# Nanobody substitutions against a Lactococcus primase/polymerase

The target is the bifunctional DNA primase/polymerase from Lactococcus, possibly a single domain of it.

Target sequence: MTPKEQALNCINRGFSVIAGYPAGKSERAIIKGSSSGSLDEITVSEWFDEIPNRNIMINLRNSGLICFDLDQHQNGQNGRSVFSRLWNEHSEGEILSTYVEKTPTGNGLHVFFKVPKELFSQPIVRELADGVEIKTHFTPIYPSKRTDGDYIPLND

Starting nanobody, numbered sequentially along the chain: QVQLQESGGGLVQAGGSLRLSCAASGRTSEITVFAWFRQTPGKEREFVAAIFKATGLTLYADSVKGRLTISRGNAKNTVSLQMNVLKPDDTAVYYCAAIKLFFTYHEYYWGQGTQVTVSS

The two are predicted to dock like this:
């Protein structure tokens, strides 16, 4: 799937899209003044027609999304294990059923949830536990690339 | 398929405290978030607080920040709302909600509510 195709799919789902730069010097950078994102098909198409291999990002807040960022710490802790343990303790054996991506380095994961607008009334704590963080602004998504790896969906 | 039962409401003097509790039954494994909402007569239901079941992430409305605390209860699939320094403006029916979250949608399940009355 091309960055443009994914961007248009996101818009069709009501997710606000931000264009980044191609992998390299400024892997987390976004087009100046675009941090709120766009739902406009013409605007988004022009970004990716201009530079087809731009990284794609989602404005989480304007899309009604939050993202749990599950990272691996060097001390042997990893956010995947912590999150899986918390999930198993409290979910009564239910399998996690939402969109998940592998992050470019290590065994990190991004876990996305659509949340009601009411739940965005407060700033969200950035770190919940060792290796379990929350993103609420924007984050790269598949098929974005970094020099040290790619964003890879683990499900549809 | 999810049933919710609130308890702990009642009459309290301004400046006092109450602890609300909510127990979920049925298909509770589908619950992602527990939340509290409240409603006064003639007004729309308003968000109070939420907690993610698995991670413990909490969210609060600005009007209750620092006074009300949501937490997971001692029993599985229970949630509590500790209400401190109560004001007459906190008088409302308090509803427990369970929310099933997915990537593209969410579903609510509601309790029947418990009355909290704060006298001046």
């Amino acid at each position: 799937m091309t960055p443009k195709e994914q961007a248009l799919n996101c818009i069709n789902r009501g997710f606000s899209v931000i264009a980044g730069y191609p992998a390299g010097k400024s892997e987390r950078a976004i087009i100046k003044g675009s941090s709120s994102g766009s739902l406009d098909e013409i605007t988004v198409s022009e970004w990716f027609d201009e530079i087809p291999n731009r990284n794609i990002m989602i404005n989480l807040r304007n899309s009604g999304l939050i993202c749990f960022d599950l990272d691996q710490h060097q001390n042997g802790q990893n956010g995947r294990s912590v999150f899986s343990r918390l999930w198993n303790e409290h979910s009564e054996g239910e399998i996690l059923s939402t969109y998940v991506e592998k992050t470019p380095t290590g065994n990190g994961l991004h876990v996305f949830f659509k949340v009601p607008k009411e739940l965005f009334s407060q700033p969200i704590v950035r770190e919940l536990a060792d290796g379990v963080e929350i993103k609420t602004h924007f984050t790269p998504i598949y098929p974005s690339k970094r020099t040290d790896g790619d964003y890879i969906p683990l499900n549809d | 398929q999810v049933q919710l039962q609130e308890s702990g409401g009642g009459l309290v003097q301004a400046g006092g405290s109450l602890r609300l509790s909510c127990a979920a039954s049925g298909r509770t494994s589908e619950i992602t978030v527990f939340a509290w909402f409240r409603q006064t007569p003639g007004k729309e239901r308003e968000f109070v607080a939420a907690i993610f079941k698995a991670t413990g992430l909490t969210l609060y409305a600005d009007s209750v920040k620092g006074r009300l605390t949501i937490s997971r209860g001692n029993a599985k699939n229970t949630v509590s709302l500790q209400m401190n320094v109560l004001k007459p403006d906190d008088t409302a029916v308090y509803y427990c909600a369970a929310i099933k979250l997915f990537f593209t949608y969410h579903e609510y399940y509601w309790g029947q509510g418990t009355q909290v009355t704060v006298s001046s």

All structures and binding effects here are predictions drawn from modelled interfaces, not measurements.

Design 1. Per the model, F103H with Y105D probably impairs recognition of the target. In the parent, CDR3 residue F103 rests among target F15, L65, Y99 and F112 and hydrogen-bonds to T98 through its backbone, while binder Y105 only grazes target K114. The variant has no reliable placement. A smaller, more polar histidine plausibly suits that hydrophobic pocket poorly, but the aspartate may also contribute. The starting design remains the parent.

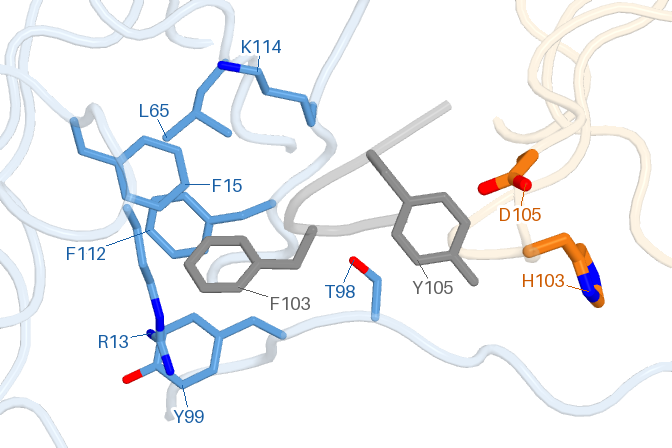
F103H and Y105D are overlaid on the parent's pose near target F15, L65, Y99, F112 and K114, with old side chains gray, new ones orange and target residues blue. Throughout, dashed lines are the polar contacts of just the one model drawn; a bond that most other predictions lack is treated as absent in the text.

Design 2. The predicted effect of T55K with L57F on binding is strongly negative. These CDR2 positions cover a nonpolar patch, T55 against target F68, F83 and L128, and L57 against target L128 and I134. The variant cannot be positioned with confidence. Lysine could bring an unpaired charge into the patch and phenylalanine could crowd it, and the two effects cannot be separated. Neither is kept.

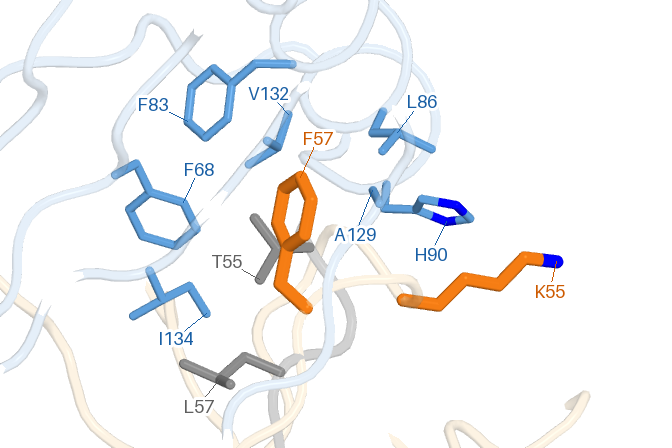
T55K and L57F are shown with target F68, F83, L86 and I134.

Design 3. Once F52P is made, the binder is expected to grip the target much more loosely than the parent does. The F52 ring in CDR2 lies against target I66 and F68, and with proline no dependable complex emerges. Proline removes the aromatic surface and restricts the backbone, either of which could unsettle the loop. F52 stays.

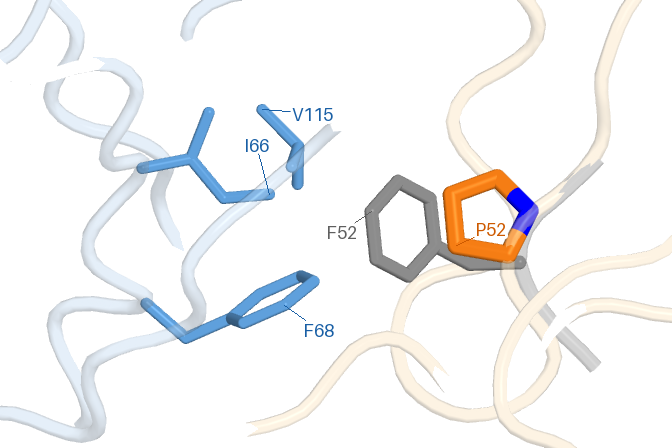
F52P is overlaid on the parent's pose beside target I66, F68 and V115.

Design 4. Per the model, A50D probably impairs recognition severely. The methyl group of A50, in CDR2, touches target L119, whereas the aspartate variant finds no well-defined position. A carboxylate next to leucine would give up water without gaining a partner, which is a likely reason. The parent is unchanged.

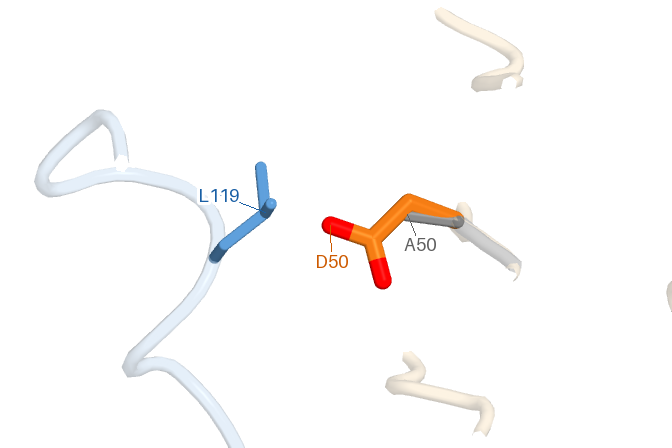
A50D is overlaid on the parent's pose next to target L119.

Design 5. The predicted effect of S29M on binding is positive. In CDR1, S29 merely brushes target S91, E92 and E94, while methionine makes a firmer contact with E92. Its longer, flexible side chain may add a little buried surface at this polar edge of the site. This design becomes the parent.

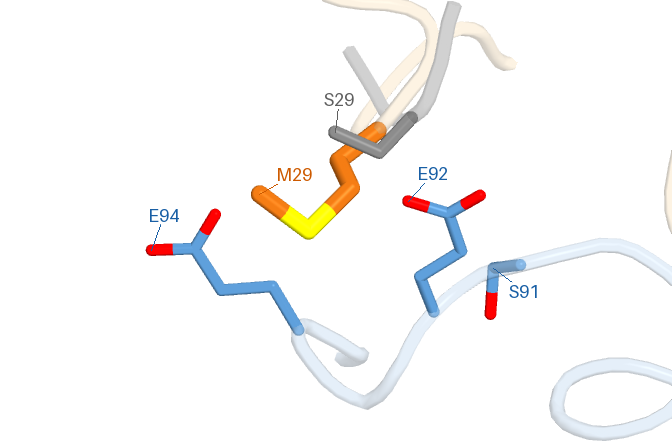
S29M is shown with target S91, E92 and E94.

Design 6. With T28I, the binder is expected to hold the target more loosely than the parent does. CDR1 residue T28 is only marginally in contact with target E92 in the parent, and isoleucine has no persistent partner. Framework residue R72 also loses its hydrogen bond and packing with target H90. Replacing a hydroxyl with hydrocarbon near a glutamate may shift this edge of the binder enough to disturb R72. T28 is retained.

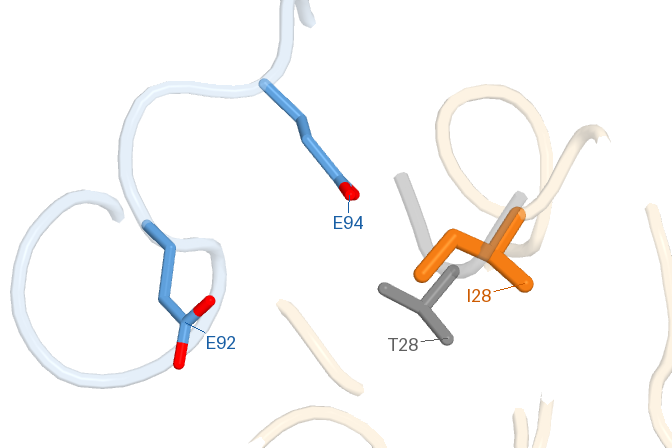
T28I is shown with target E92 and E94.

Design 7. Per the model, F52G probably does serious harm to recognition. The ring that meets target I66 and F68 is gone, and the binder's placement becomes uncertain. Glycine loosens a backbone where proline stiffens it, yet both fare badly, which points to the missing ring as the shared cause. The parent stands.

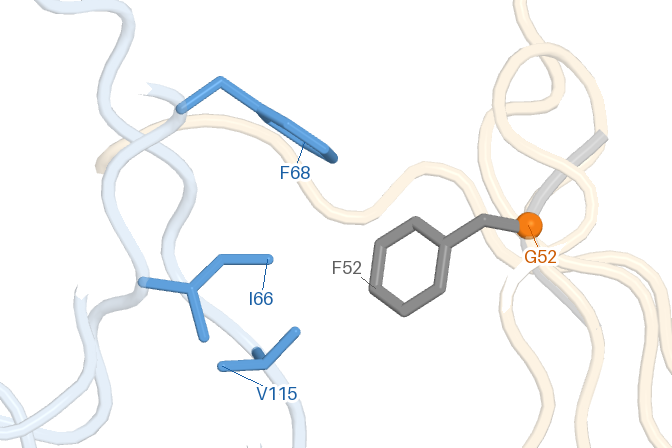
F52G is overlaid on the parent's pose beside target I66, F68 and V115.

Design 8. The computed effect of L57K on binding is strongly negative. In this parent, CDR2 residue L57 nestles against target I124, L128 and I134, and the lysine variant yields no trustworthy arrangement. These aliphatic neighbours offer nothing to compensate a positive charge, so burying it is probably costly. L57 stays.

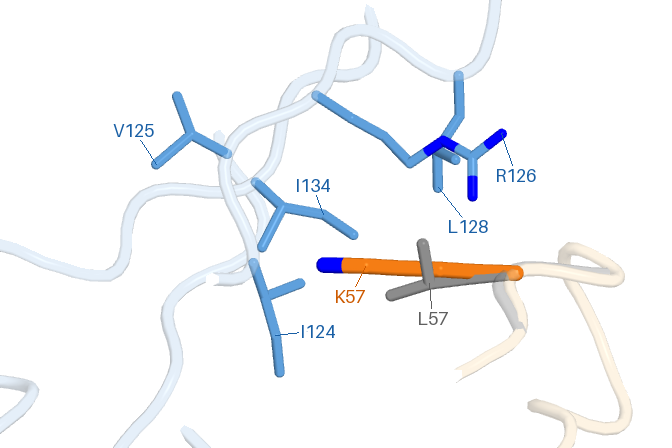
L57K is overlaid on the parent's pose near target I124, R126, L128 and I134.

Design 9. Once L59T and L101V are made, the predicted grip is far looser than the parent's. L59 in CDR2 contacts target L119 and I124, and L101 in CDR3 contacts target F113 and V115. The model settles on no clear complex. Both replacements are shorter and β-branched and may leave gaps at hydrophobic contacts, though their shares of the loss are unknown. Both are dropped.

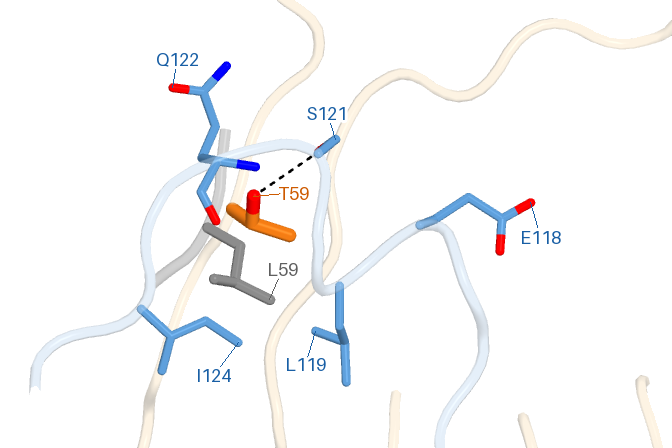
L59T is shown with target L119, Q122 and I124.

Design 10. Per the model, M29G with L59F probably enhances recognition greatly. In CDR1, glycine gives up methionine's contact with target E92 and only skims S91, E92 and E94. In CDR2, F59 keeps leucine's partners, target L119 and I124. Elsewhere, binder K53 gains a salt bridge to target E92, and binder R72 stops packing against target H90. The larger ring may cover its patch more fully, or glycine may leave room for the salt bridge, and neither substitution can be credited alone. Both pass into the new parent.

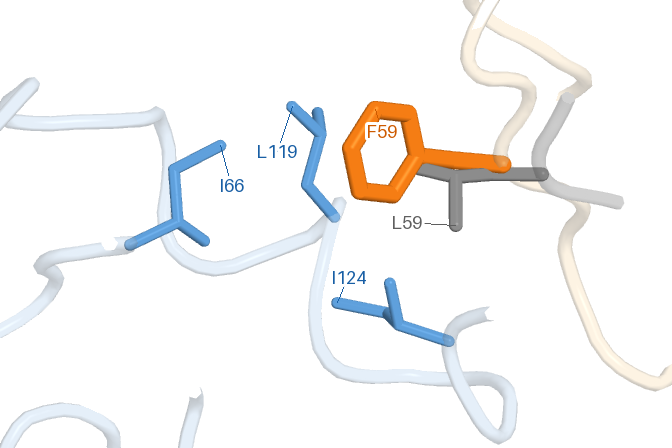
L59F is shown with target I66, L119 and I124.

Design 11. The modelled effect of H106Y on binding is positive. In CDR3, H106 touches only target P116, while tyrosine extends along K114, V115 and P116. The larger ring probably makes better use of this stretch. Binder A54 also reaches target L86, and the binder's T58 backbone gains a hydrogen bond to target R126. In exchange, binder F47, F52 and F59 lose contact with target L119, F113 and I124, respectively. Y106 is carried forward.

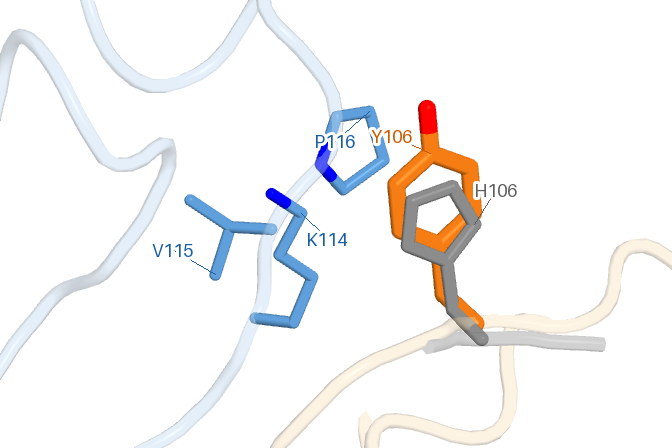
H106Y is shown with target K114, V115 and P116.

Design 12. After F52Y, the binder is predicted to grip less tightly than the parent. F52 contacts target I66, F68 and L119, but tyrosine keeps only I66. Binder T32, A54 and T55 also separate from target F113, W87 and F83, respectively. The gains, including a salt bridge from binder R27 to target E94, apparently do not compensate. Keeping a ring costs less than proline or glycine did, but the hydroxyl seems to fit this nonpolar site poorly. F52 stays.

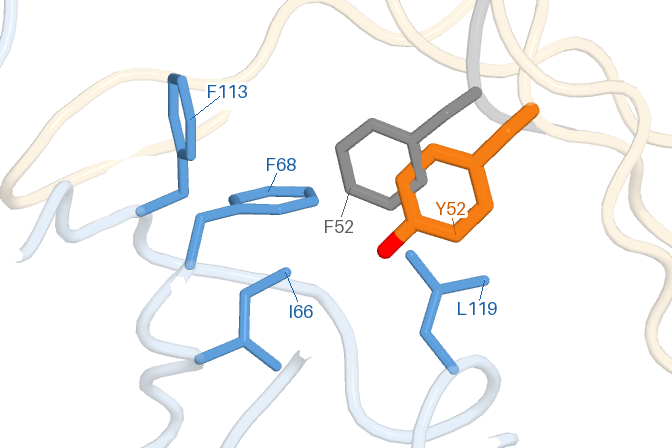
F52Y is shown with target I66, F68, F113 and L119.

Design 13. Per the model, L57M with F103N probably weakens recognition sharply. In CDR2, methionine retains leucine's contacts with target R126, L128 and I134 and adds F68. In CDR3, asparagine preserves the backbone hydrogen bond to target T98 and the contact with Y99, but leaves F15, L65 and F112. The binder's Y60 backbone also loses its hydrogen bond to target Q122. The vacated pocket is the likelier cause, consistent with design 1, although neither design isolates position 103. The parent is kept.

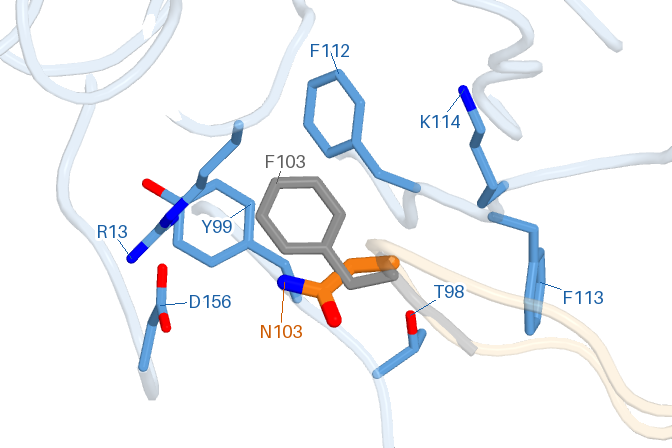
F103N is shown with target T98, Y99 and F112.

Design 14. The predicted effect of L101F on binding is strongly negative. At this CDR3 position, phenylalanine keeps leucine's contacts with target F113 and V115 and adds P116 and L119. However, binder T32, A54 and F102 lose touch with target F113, L86 and S97, respectively. The bulkier ring may wedge the surfaces apart, though the contacts do not fully explain so large a drop. L101 is retained.

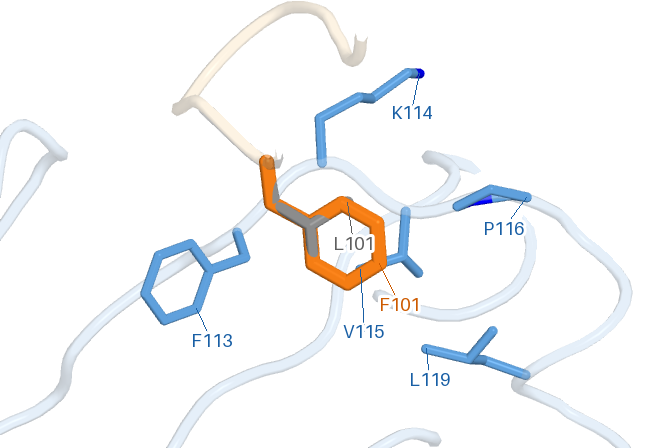
L101F is shown with target F113, V115, P116 and L119.

Design 15. Once T32N and T55V are made, the binder is expected to grip about as tightly as the parent. In CDR1, position 32 exchanges its contact with target F113 for a faint one with W87. In CDR2, valine keeps target F68 and trades F83 for L128. Binder A54 moves from target L86 and W87 to H90, and binder T58 loses its backbone bond to target R126. Valine is close to threonine in shape and may simply be tolerated, or opposing effects may cancel. The parent is unchanged.

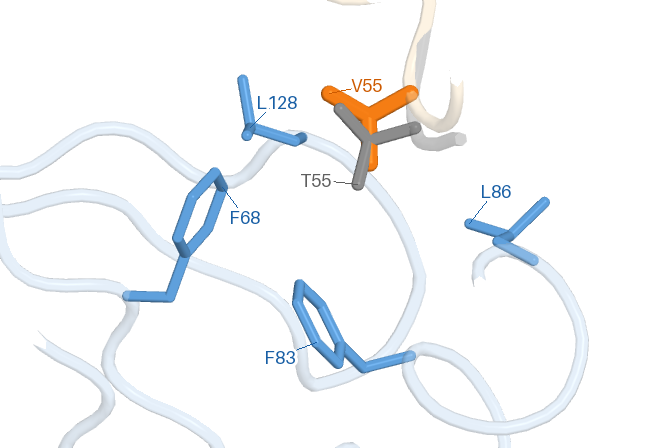
T55V is shown with target F68, F83, L86 and L128.

Design 16. Per the model, Y106K probably impairs recognition substantially. The CDR3 tyrosine lies along target K114, V115 and P116, and the lysine variant has no credible docked position. Lysine lacks the flat ring shared by histidine and tyrosine, and its charge may be repelled by target K114. Y106 stays.

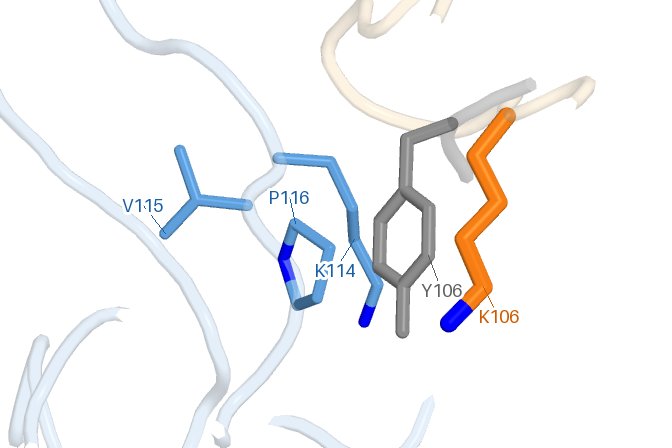
Y106K is shown with target K114, V115 and P116.

The best overall is design 11, which carries S29G, L59F and H106Y relative to the start. It is predicted to bind far better than the starting nanobody, and its interface is modelled with confidence.

Final sequence: QVQLQESGGGLVQAGGSLRLSCAASGRTGEITVFAWFRQTPGKEREFVAAIFKATGLTFYADSVKGRLTISRGNAKNTVSLQMNVLKPDDTAVYYCAAIKLFFTYYEYYWGQGTQVTVSS

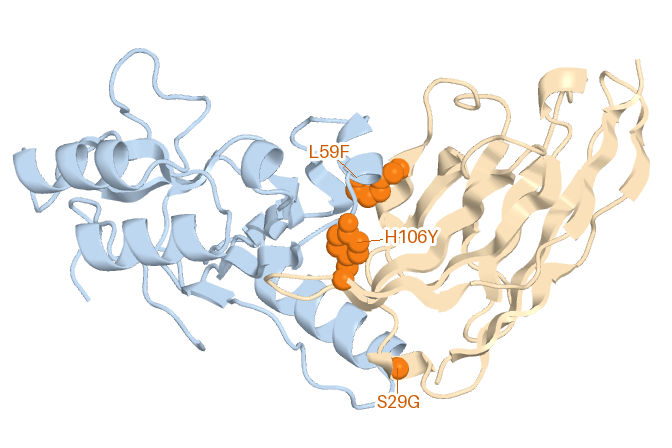
The final complex is shown with the target in pale blue, the binder in pale orange and side chains that differ from the start as orange spheres.

For this target, the predictions favor closely fitted hydrophobic side chains in CDR2 and CDR3. In CDR2, they favor F52 against target I66, F68 and L119, and L57 against target R126, L128 and I134, with small, uncharged residues at binder positions 50 and 55. In CDR3, they favor L101 against target F113 and V115, F103 in the pocket of target F15, L65, Y99 and F112, and Y106 along target K114 to P116. Binder F59, beside target L119 and Q122, is favored in combination with G29.

At the edge formed by target H90 and E92, the models favor polar partners, supplied by binder T28, K53, R72 and N77. Backbone hydrogen bonds from binder T58, Y60, F102 and F103 complete the modelled interface.

The predictions argue against a charge at binder position 50, lysine at 57 or 106, isoleucine at 28, and either removing or hydroxylating the ring at 52. Smaller polar residues at 103 also look unfavorable, though they appear only in paired substitutions. Extra bulk is favored only selectively: a larger ring improves predicted binding at position 106, while phenylalanine at 101 reaches more of the target and is predicted to bind much worse.